A helix that exposes hydrophobic side chains among acidic ones poses a double problem: a partner must cover the nonpolar surface without stranding the neighbouring carboxylates away from water. The phage gp6-like head-tail connector protein presents such a site, bordered by loops, to a helical minibinder of 91 residues.

Target sequence: MNAIPTDQGMQHLRADDDDRDYVELLLSAAEDSAAQFMNRRFYADPDLLGEAVLDGTAGVDPIVINPSVRAACLLILGSLYSNREDVVVGAGSTELPLGSRSLLTPYRIGMGV

Starting binder: SPPAELLSPEERAARRRRNARAYIEPVLDEFEGLSAAGELDRSAILRLLEAGFPEVVVRVLRKAPLPDLAGRVERMRREGERLRRAEAARQ

Predicted starting complex, target first:
């Protein structure tokens, strides 16, 4: 499941409770985007990561979510949530927010070799 | 490899030890190499240590012991903590 609690996503967005399932979906997408940018899986805590390692499902250089990754995911979530509106701002929605890239870059692996 | 539900307890334990080693040993090798070269800078500390590795390794080794790595892991944890404190003091 998501490493970030849905309640934290709801609070970040100041979302209506009726949007809870939708926020959870978008949070999952935000986490996938962050993981793909870093080229690493991340987990809510060391116990979950440790079990994934032992099971062989953690991939290369998995990490425990930290404040930088969490903040980046919440910024991405905010961007995804805003893009559901009728008016499209900018060229598209495939770009990560600038603040999120800065937060994720120190943890990125396997870049451009 | 057969599905996990078909493995004997011995085979499951061996698989878990293999997976644990694949996770731990490359990080130890890199850390020790950088340490010996005097190249453990802030970037290396962030990439190798701040991602939760020391805490995860303890949990992994508790469930899939690798005695040959235990001393190396403890040395890395202590040296990494010392370096992290020294870097913070410079700031």
């Amino acid at each position: 499941m998501n490493a970030i609690p849905t309640d934290q996503g709801m609070q970040h967005l100041r979302a209506d409770d009726d949007d809870r399932d939708y926020v959870e979906l978008l949070l999952s997408a935000a986490e996938d985007s962050a993981a793909q940018f870093m080229n690493r899986r991340f987990y809510a805590d060391p116990d979950l990561l440790g079990e994934a390692v032992l099971d062989g499902t953690a991939g290369v250089d998995p990490i425990v979510i930290n404040p930088s990754v969490r903040a980046a995911c919440l910024l991405i979530l905010g961007s995804l949530y805003s893009n559901r509106e009728d008016v499209v701002v900018g060229a598209g929605s495939t770009e990560l927010p600038l603040g999120s890239r800065s937060l994720l870059t120190p943890y990125r692996i396997g870049m451009g070799v | 490899s057969p599905p996990a539900e078909l493995l004997s307890p011995e085979e499951r334990a061996a698989r878990r030890r293999r997976n644990a080693r694949a996770y731990i040993e490359p990080v130890l090798d890199e850390f020790e190499g950088l340490s010996a070269a005097g190249e453990l800078d802030r970037s290396a500390i962030l990439r190798l240590l701040e991602a939760g590795f020391p805490e995860v390794v303890v949990r992994v080794l508790r469930k899939a012991p690798l005695p040959d790595l235990a001393g190396r892991v403890e040395r890395m944890r202590r040296e990494g903590e010392r370096l992290r404190r020294a870097e913070a003091a410079r700031q």

All structures here are computed, and every effect on binding is judged from a prediction model's assessment of the interface, not from measurement.

At the start, the binder's first two helices meet the target helix spanning P46 to D55 and the loop beyond it. Each round modifies the best design so far, and its changes carry forward only if the variant ranks higher.

## Round 1

N19Y/L48A alters both helices. Binder N19 touches target L54 and hydrogen-bonds to its backbone, while L48 has no steady target contact. The variant ranks far lower and cannot be placed reliably on the target. Either the hydrogen bond or leucine's support of the binder fold may be missed.

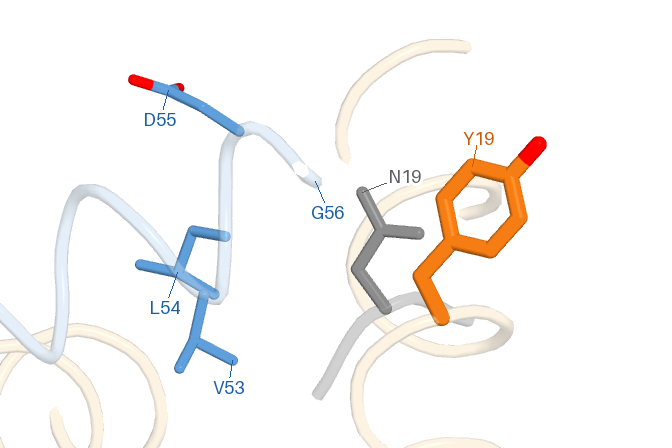
N19Y overlaid on the earlier pose near target V53 to G56, with the old side chain gray, the new orange and target residues blue. Throughout, dashed lines are the polar contacts of just the one model drawn; the text goes by what most predictions agree on, which may be fewer bonds.

## Round 2

P2I/I45R changes a loop residue and a helix 2 residue, neither in steady contact with the target. The rank is about the same. Neither replacement finds a partner, and binder R15 loses its hydrogen bond to the target D55 backbone at little apparent cost.

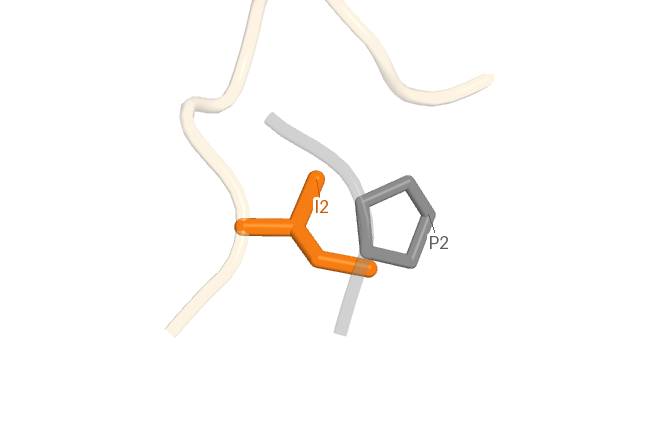
P2I, with the old binder overlaid on the new pose and no target residue close enough to draw.

## Round 3

P26R/P54F replaces a proline in each interface helix, neither engaging the target. This design ranks higher and is kept. Binder R26 lies against target V60 and forms a salt bridge with D61, while F54 makes no lasting contact. Binder R47 also reaches target P106, and E30 approaches the like-charged target D61. The bridge may help, as may relieving the helices of proline.

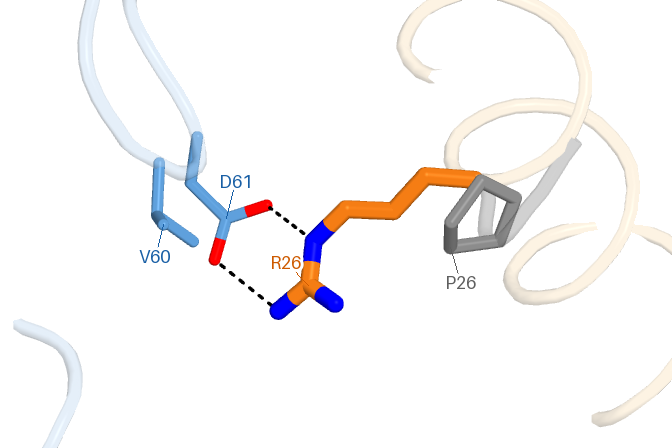
P26R beside target V60 and D61.

## Round 4

N19I/E50W replaces two hydrogen-bonding residues: N19 bonds to the target L54 backbone, and E50, in helix 2, to target Y107. The result ranks far lower. Neither new side chain holds a contact, and the binder shifts, losing its packing against target I63 and P106. Losing both polar links may loosen its alignment.

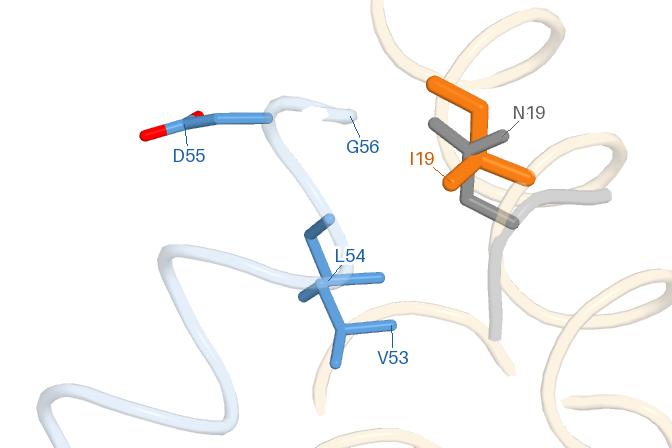
N19I near target V53, L54, D55 and G56.

## Round 5

R16V/R26F/V56L alters three contacts. R16 pairs with target E51 and D55 and touches L54, R26 pairs with target D61, and V56, in helix 2, covers target P46 and L49. The design ranks far lower, with no dependable binding geometry. Removing two cations facing an acidic surface is a plausible cause, though leucine could also crowd the interface.

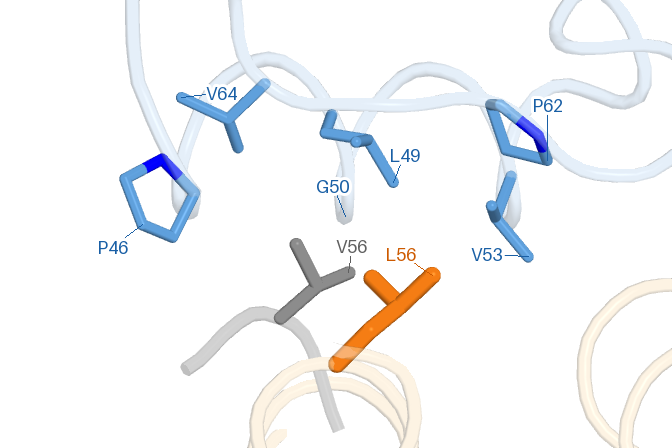
V56L among target P46, L49, G50, V53, P62 and V64.

## Round 6

N19D/V60N puts an acid at the contact with target L54 and an amide where binder V60, in helix 2, covers target G50 and V53. It ranks far lower, and no convincing complex emerges. Aspartate's side chain cannot donate asparagine's hydrogen bond, and burying an amide against nonpolar surface is probably costly.

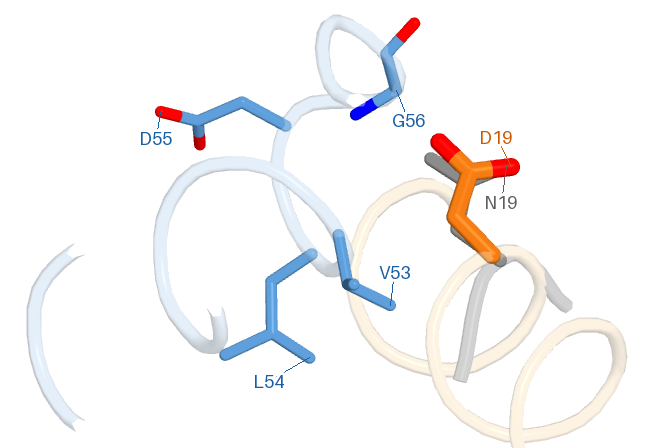
N19D overlaid on the earlier pose near target V53 to G56.

## Round 7

In Y23L/R26K/V60M, the outgoing helix 1 tyrosine spans target L49, V53 and P62, the arginine pairs with D61, and the valine covers G50 and V53. The variant ranks lower. Binder K26 keeps the bridge and M60 keeps valine's partners, but L23 reaches only target V53. Reduced coverage without the aromatic ring is a likely contributor.

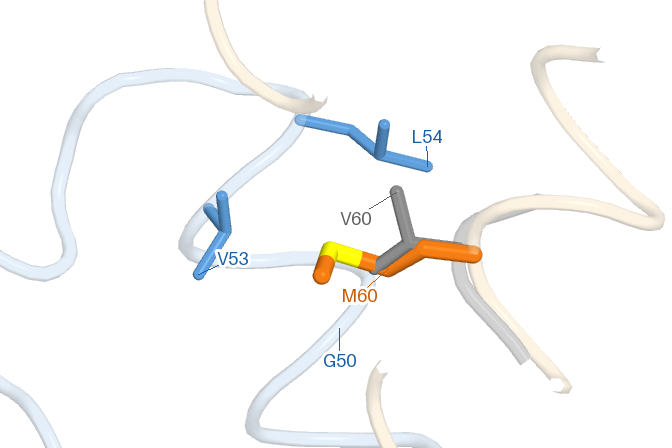
V60M beside target G50, V53 and L54.

## Round 8

F53W/K63M acts on helix 2, where F53 touches target I63, and K63 lies along target E51 and L54, bridging to the acid. The rank hardly moves. Binder W53 loses contact, while M63 rests on target G50, E51 and L54. Nonpolar packing may compensate for the missing salt bridge.

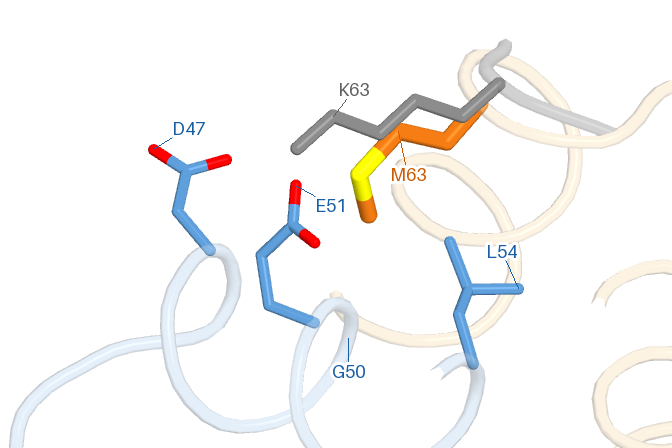
K63M with target D47, G50, E51 and L54.

## Round 9

R47K/E50N/V60A shortens the residues meeting target P106, Y107 and the G50–V53 patch, respectively. This combination ranks far lower. Binder K47 only grazes the target, and A60 loses contact, although N50 touches target Y107 and makes a backbone hydrogen bond with N66. Alanine is probably too small to fill valine's place.

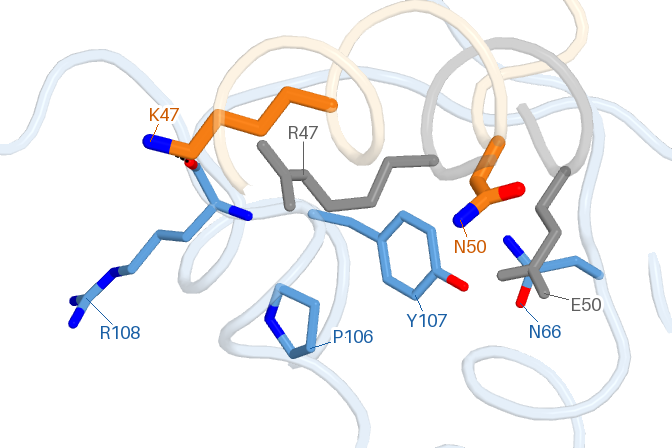
E50N and R47K near target N66, P106, Y107 and R108.

## Round 10

The changes are A20L/E55Y/R59K. In helix 1, A20 skims target V53 and L54. In helix 2, E55 and R59 touch target P46, and R59 pairs with target D47. The design ranks far lower. Binder L20 meets target L54, but the pose shifts, Y55 scarcely reaches target P46 and K59 disengages. The larger residue at position 20 may wedge the surfaces apart.

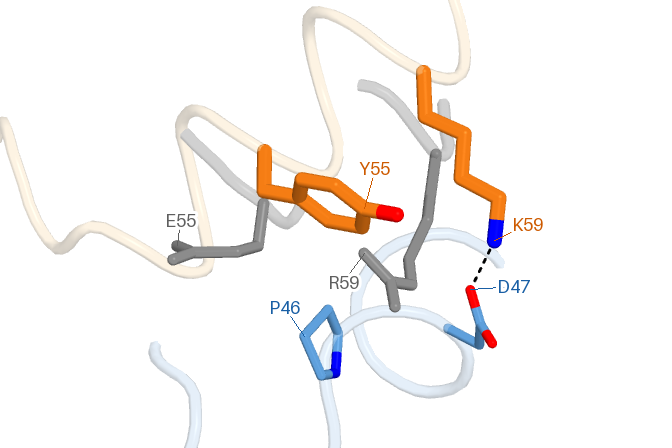
R59K and E55Y beside target P46 and D47.

## Round 11

R26V/E50Y replaces the partners of target D61 and Y107. The pair ranks higher and carries forward. Binder V26 has no steady contact, while Y50 makes a backbone hydrogen bond with target N66. Binder L46 now covers target P106, and R47 moves to target R40 and I109. These contacts, or relief of repulsion between binder E30 and target D61, may explain the gain; the R26 bridge appears dispensable.

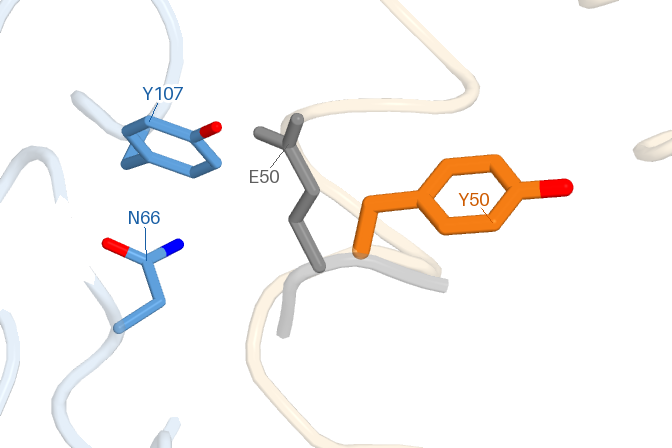
E50Y beside target N66 and Y107.

## Round 12

L46F/R59Q enlarges the leucine on target P106 and neutralizes the arginine on target P46 and D47. The variant ranks lower. Binder F46 disengages, Q59 retains only target P46, and binder R47 and Y50 lose their recent contacts. Those losses seem to outweigh new salt bridges from binder R16 and K63.

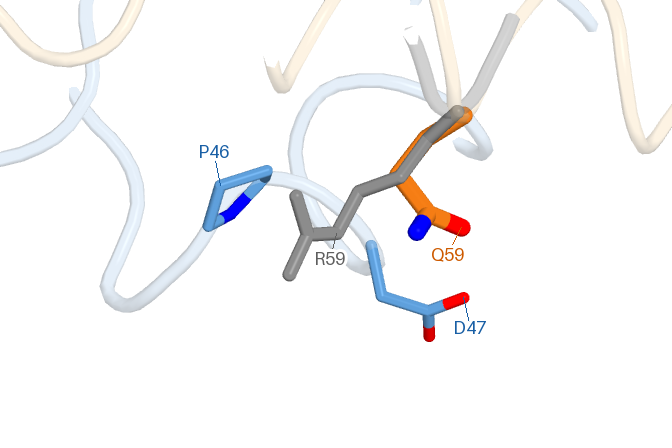
R59Q beside target P46 and D47.

## Round 13

E5A/N19Y/S35A replaces the asparagine bonded to target L54, plus loop and helix 1 residues without target partners. It ranks lower. Binder Y19 lies against target D55 and G56 without the hydrogen bond, and contacts with target R40, P106 and I109 disappear. These distant losses may matter more than the local exchange.

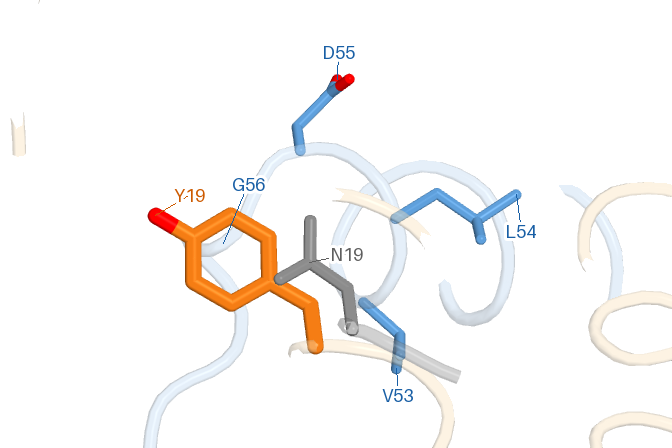
N19Y near target V53, L54, D55 and G56.

## Round 14

A20L/Y50I/V60I changes the alanine skimming target V53 and L54, the tyrosine linked to N66, and the valine over G50 and V53. The design ranks far lower, and its placement is uncertain. Added bulk at binder positions 20 and 60 may overfill the space around target V53.

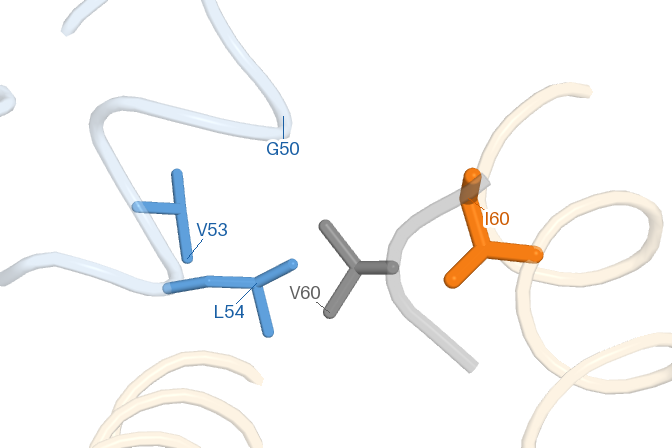
V60I overlaid on the earlier pose near target G50, V53 and L54.

## Round 15

I45R/G52S/F53K alters helix 2, where G52 grazes target V64 and the other two currently lack partners. The variant ranks higher and becomes the best design so far. Binder R45 rests on target P106 and Y107 and hydrogen-bonds to the P106 backbone. Binder K53 pairs with target D61 despite nearby R40, while S52 still only grazes target V64. Binder L49 gains target Y107 as L46 and R47 let go. Since I45R finds no partner in round 2, its contribution probably depends on the surrounding changes.

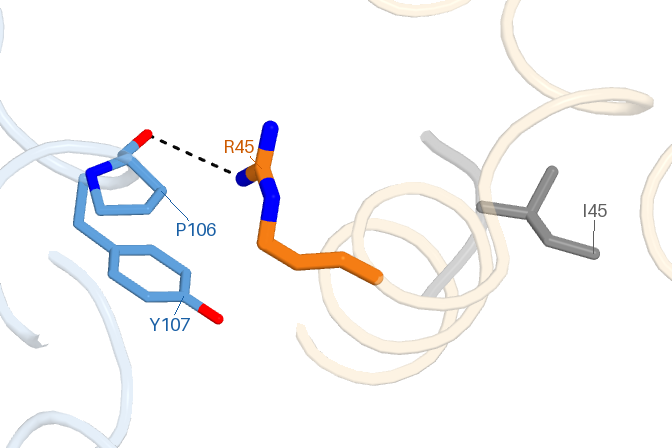
I45R near target P106 and Y107, with the old binder overlaid on the new pose.

## Round 16

E30D/S52T shortens the helix 1 acid near target D61 and adds a methyl group beside target V64. The rank is essentially unchanged. Binder T52 now sits against V64, but D30 still faces a like charge, so any repulsion presumably persists.

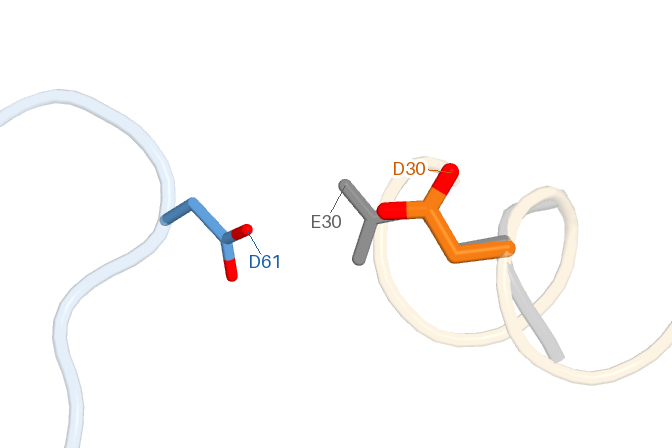
E30D beside target D61.

## Round 17

R15L/R59I removes one arginine that brushes target D55 and another that covers P46 and pairs with D47. The two designs rank about level. Binder L15 makes no steady contact, whereas I59 touches both target P46 and D47. Packing across both, which neither lysine nor glutamine achieves in earlier rounds, may matter more than charge.

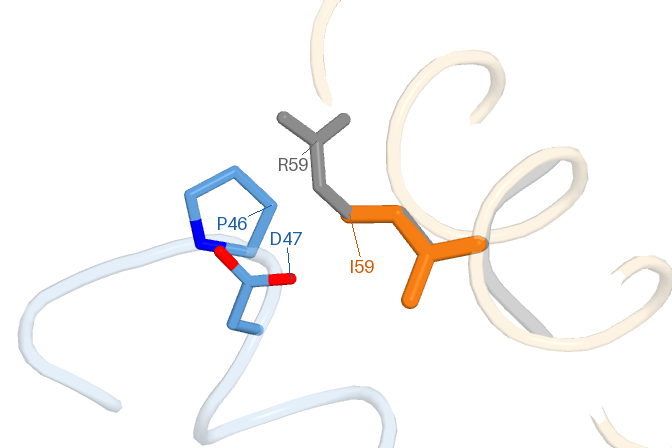
R59I beside target P46 and D47.

## Round 18

S8T/N19Y/G71P combines replacement of the asparagine on target L54 with loop and helix 3 changes outside the interface. The rank holds roughly steady. Binder Y19 again meets target D55 and G56, while T8 and P71 have no partners. The hydrogen bond seems dispensable here, so the earlier N19Y outcomes may reflect accompanying changes or a different background.

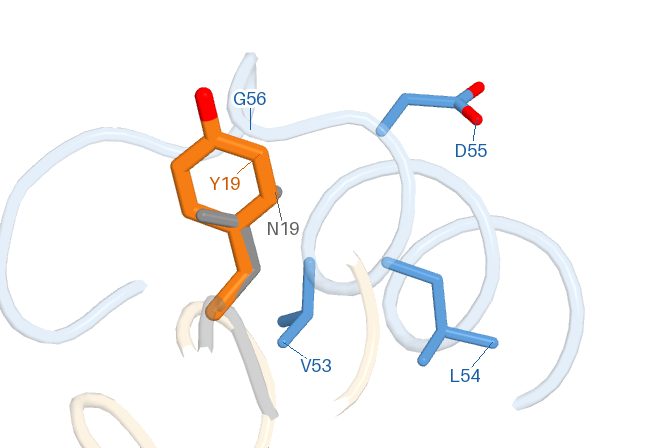
N19Y alongside target V53 to G56.

## Round 19

N19A/A20V/E30R changes two helix 1 residues beside target L54 and the acid near target D61. This too ranks about the same. Binder A19 makes only glancing contact, V20 meets target L54, and R30 pairs with target D61 but approaches R40. The gains may be offset as binder R16, V60 and K63 lose contacts with target D55, L54 and E51, respectively.

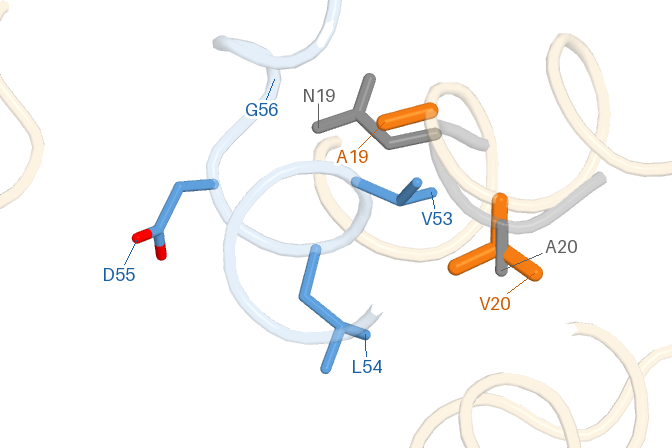
N19A and A20V near target V53 to G56.

## What the site asks of a binder

The best design overall comes from round 15 and carries P26V/I45R/E50Y/G52S/F53K/P54F. It ranks far higher than the start, and its interface is predicted with confidence.

Final binder: SPPAELLSPEERAARRRRNARAYIEVVLDEFEGLSAAGELDRSARLRLLYASKFEVVVRVLRKAPLPDLAGRVERMRREGERLRRAEAARQ

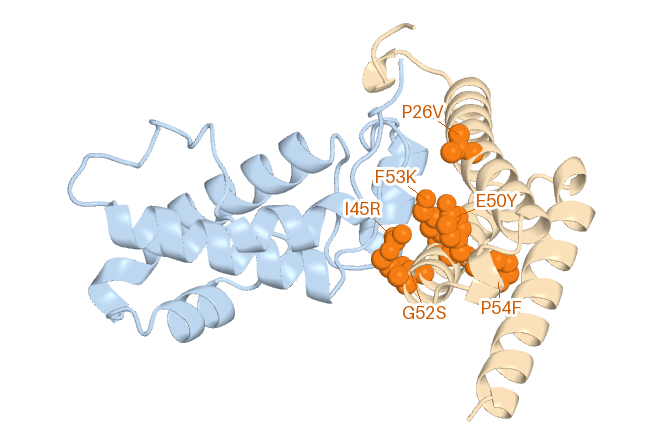
The final complex, with the target pale blue, the binder pale orange and side chains that differ from the start as orange spheres.

The predictions favor a closely fitted nonpolar centre, although changes always come in groups and individual roles remain inferences. An aromatic residue at binder position 23 spans target L49, V53 and P62, while valines at 56 and 60 cover the target helix from P46 to L54. Every variant replacing one of these three ranks lower. Binder position 20 appears to suit alanine or valine.

Around this centre, the predictions favor long side chains, mostly basic. Binder R16, K53, R59 and K63 pair with target D55, D61, D47 and E51, respectively, though nonpolar replacements that preserve packing are tolerated at 59 and 63. Binder R45 and L49 extend the interface to target P106 and Y107. Binder N19 supplies a hydrogen bond to the target backbone, but seems replaceable in the final background.

The changes to avoid, by these predictions, are leucine at binder position 20, loss of the ring at 23, a smaller, larger or polar residue at 60, and rim substitutions that give up packing along with charge.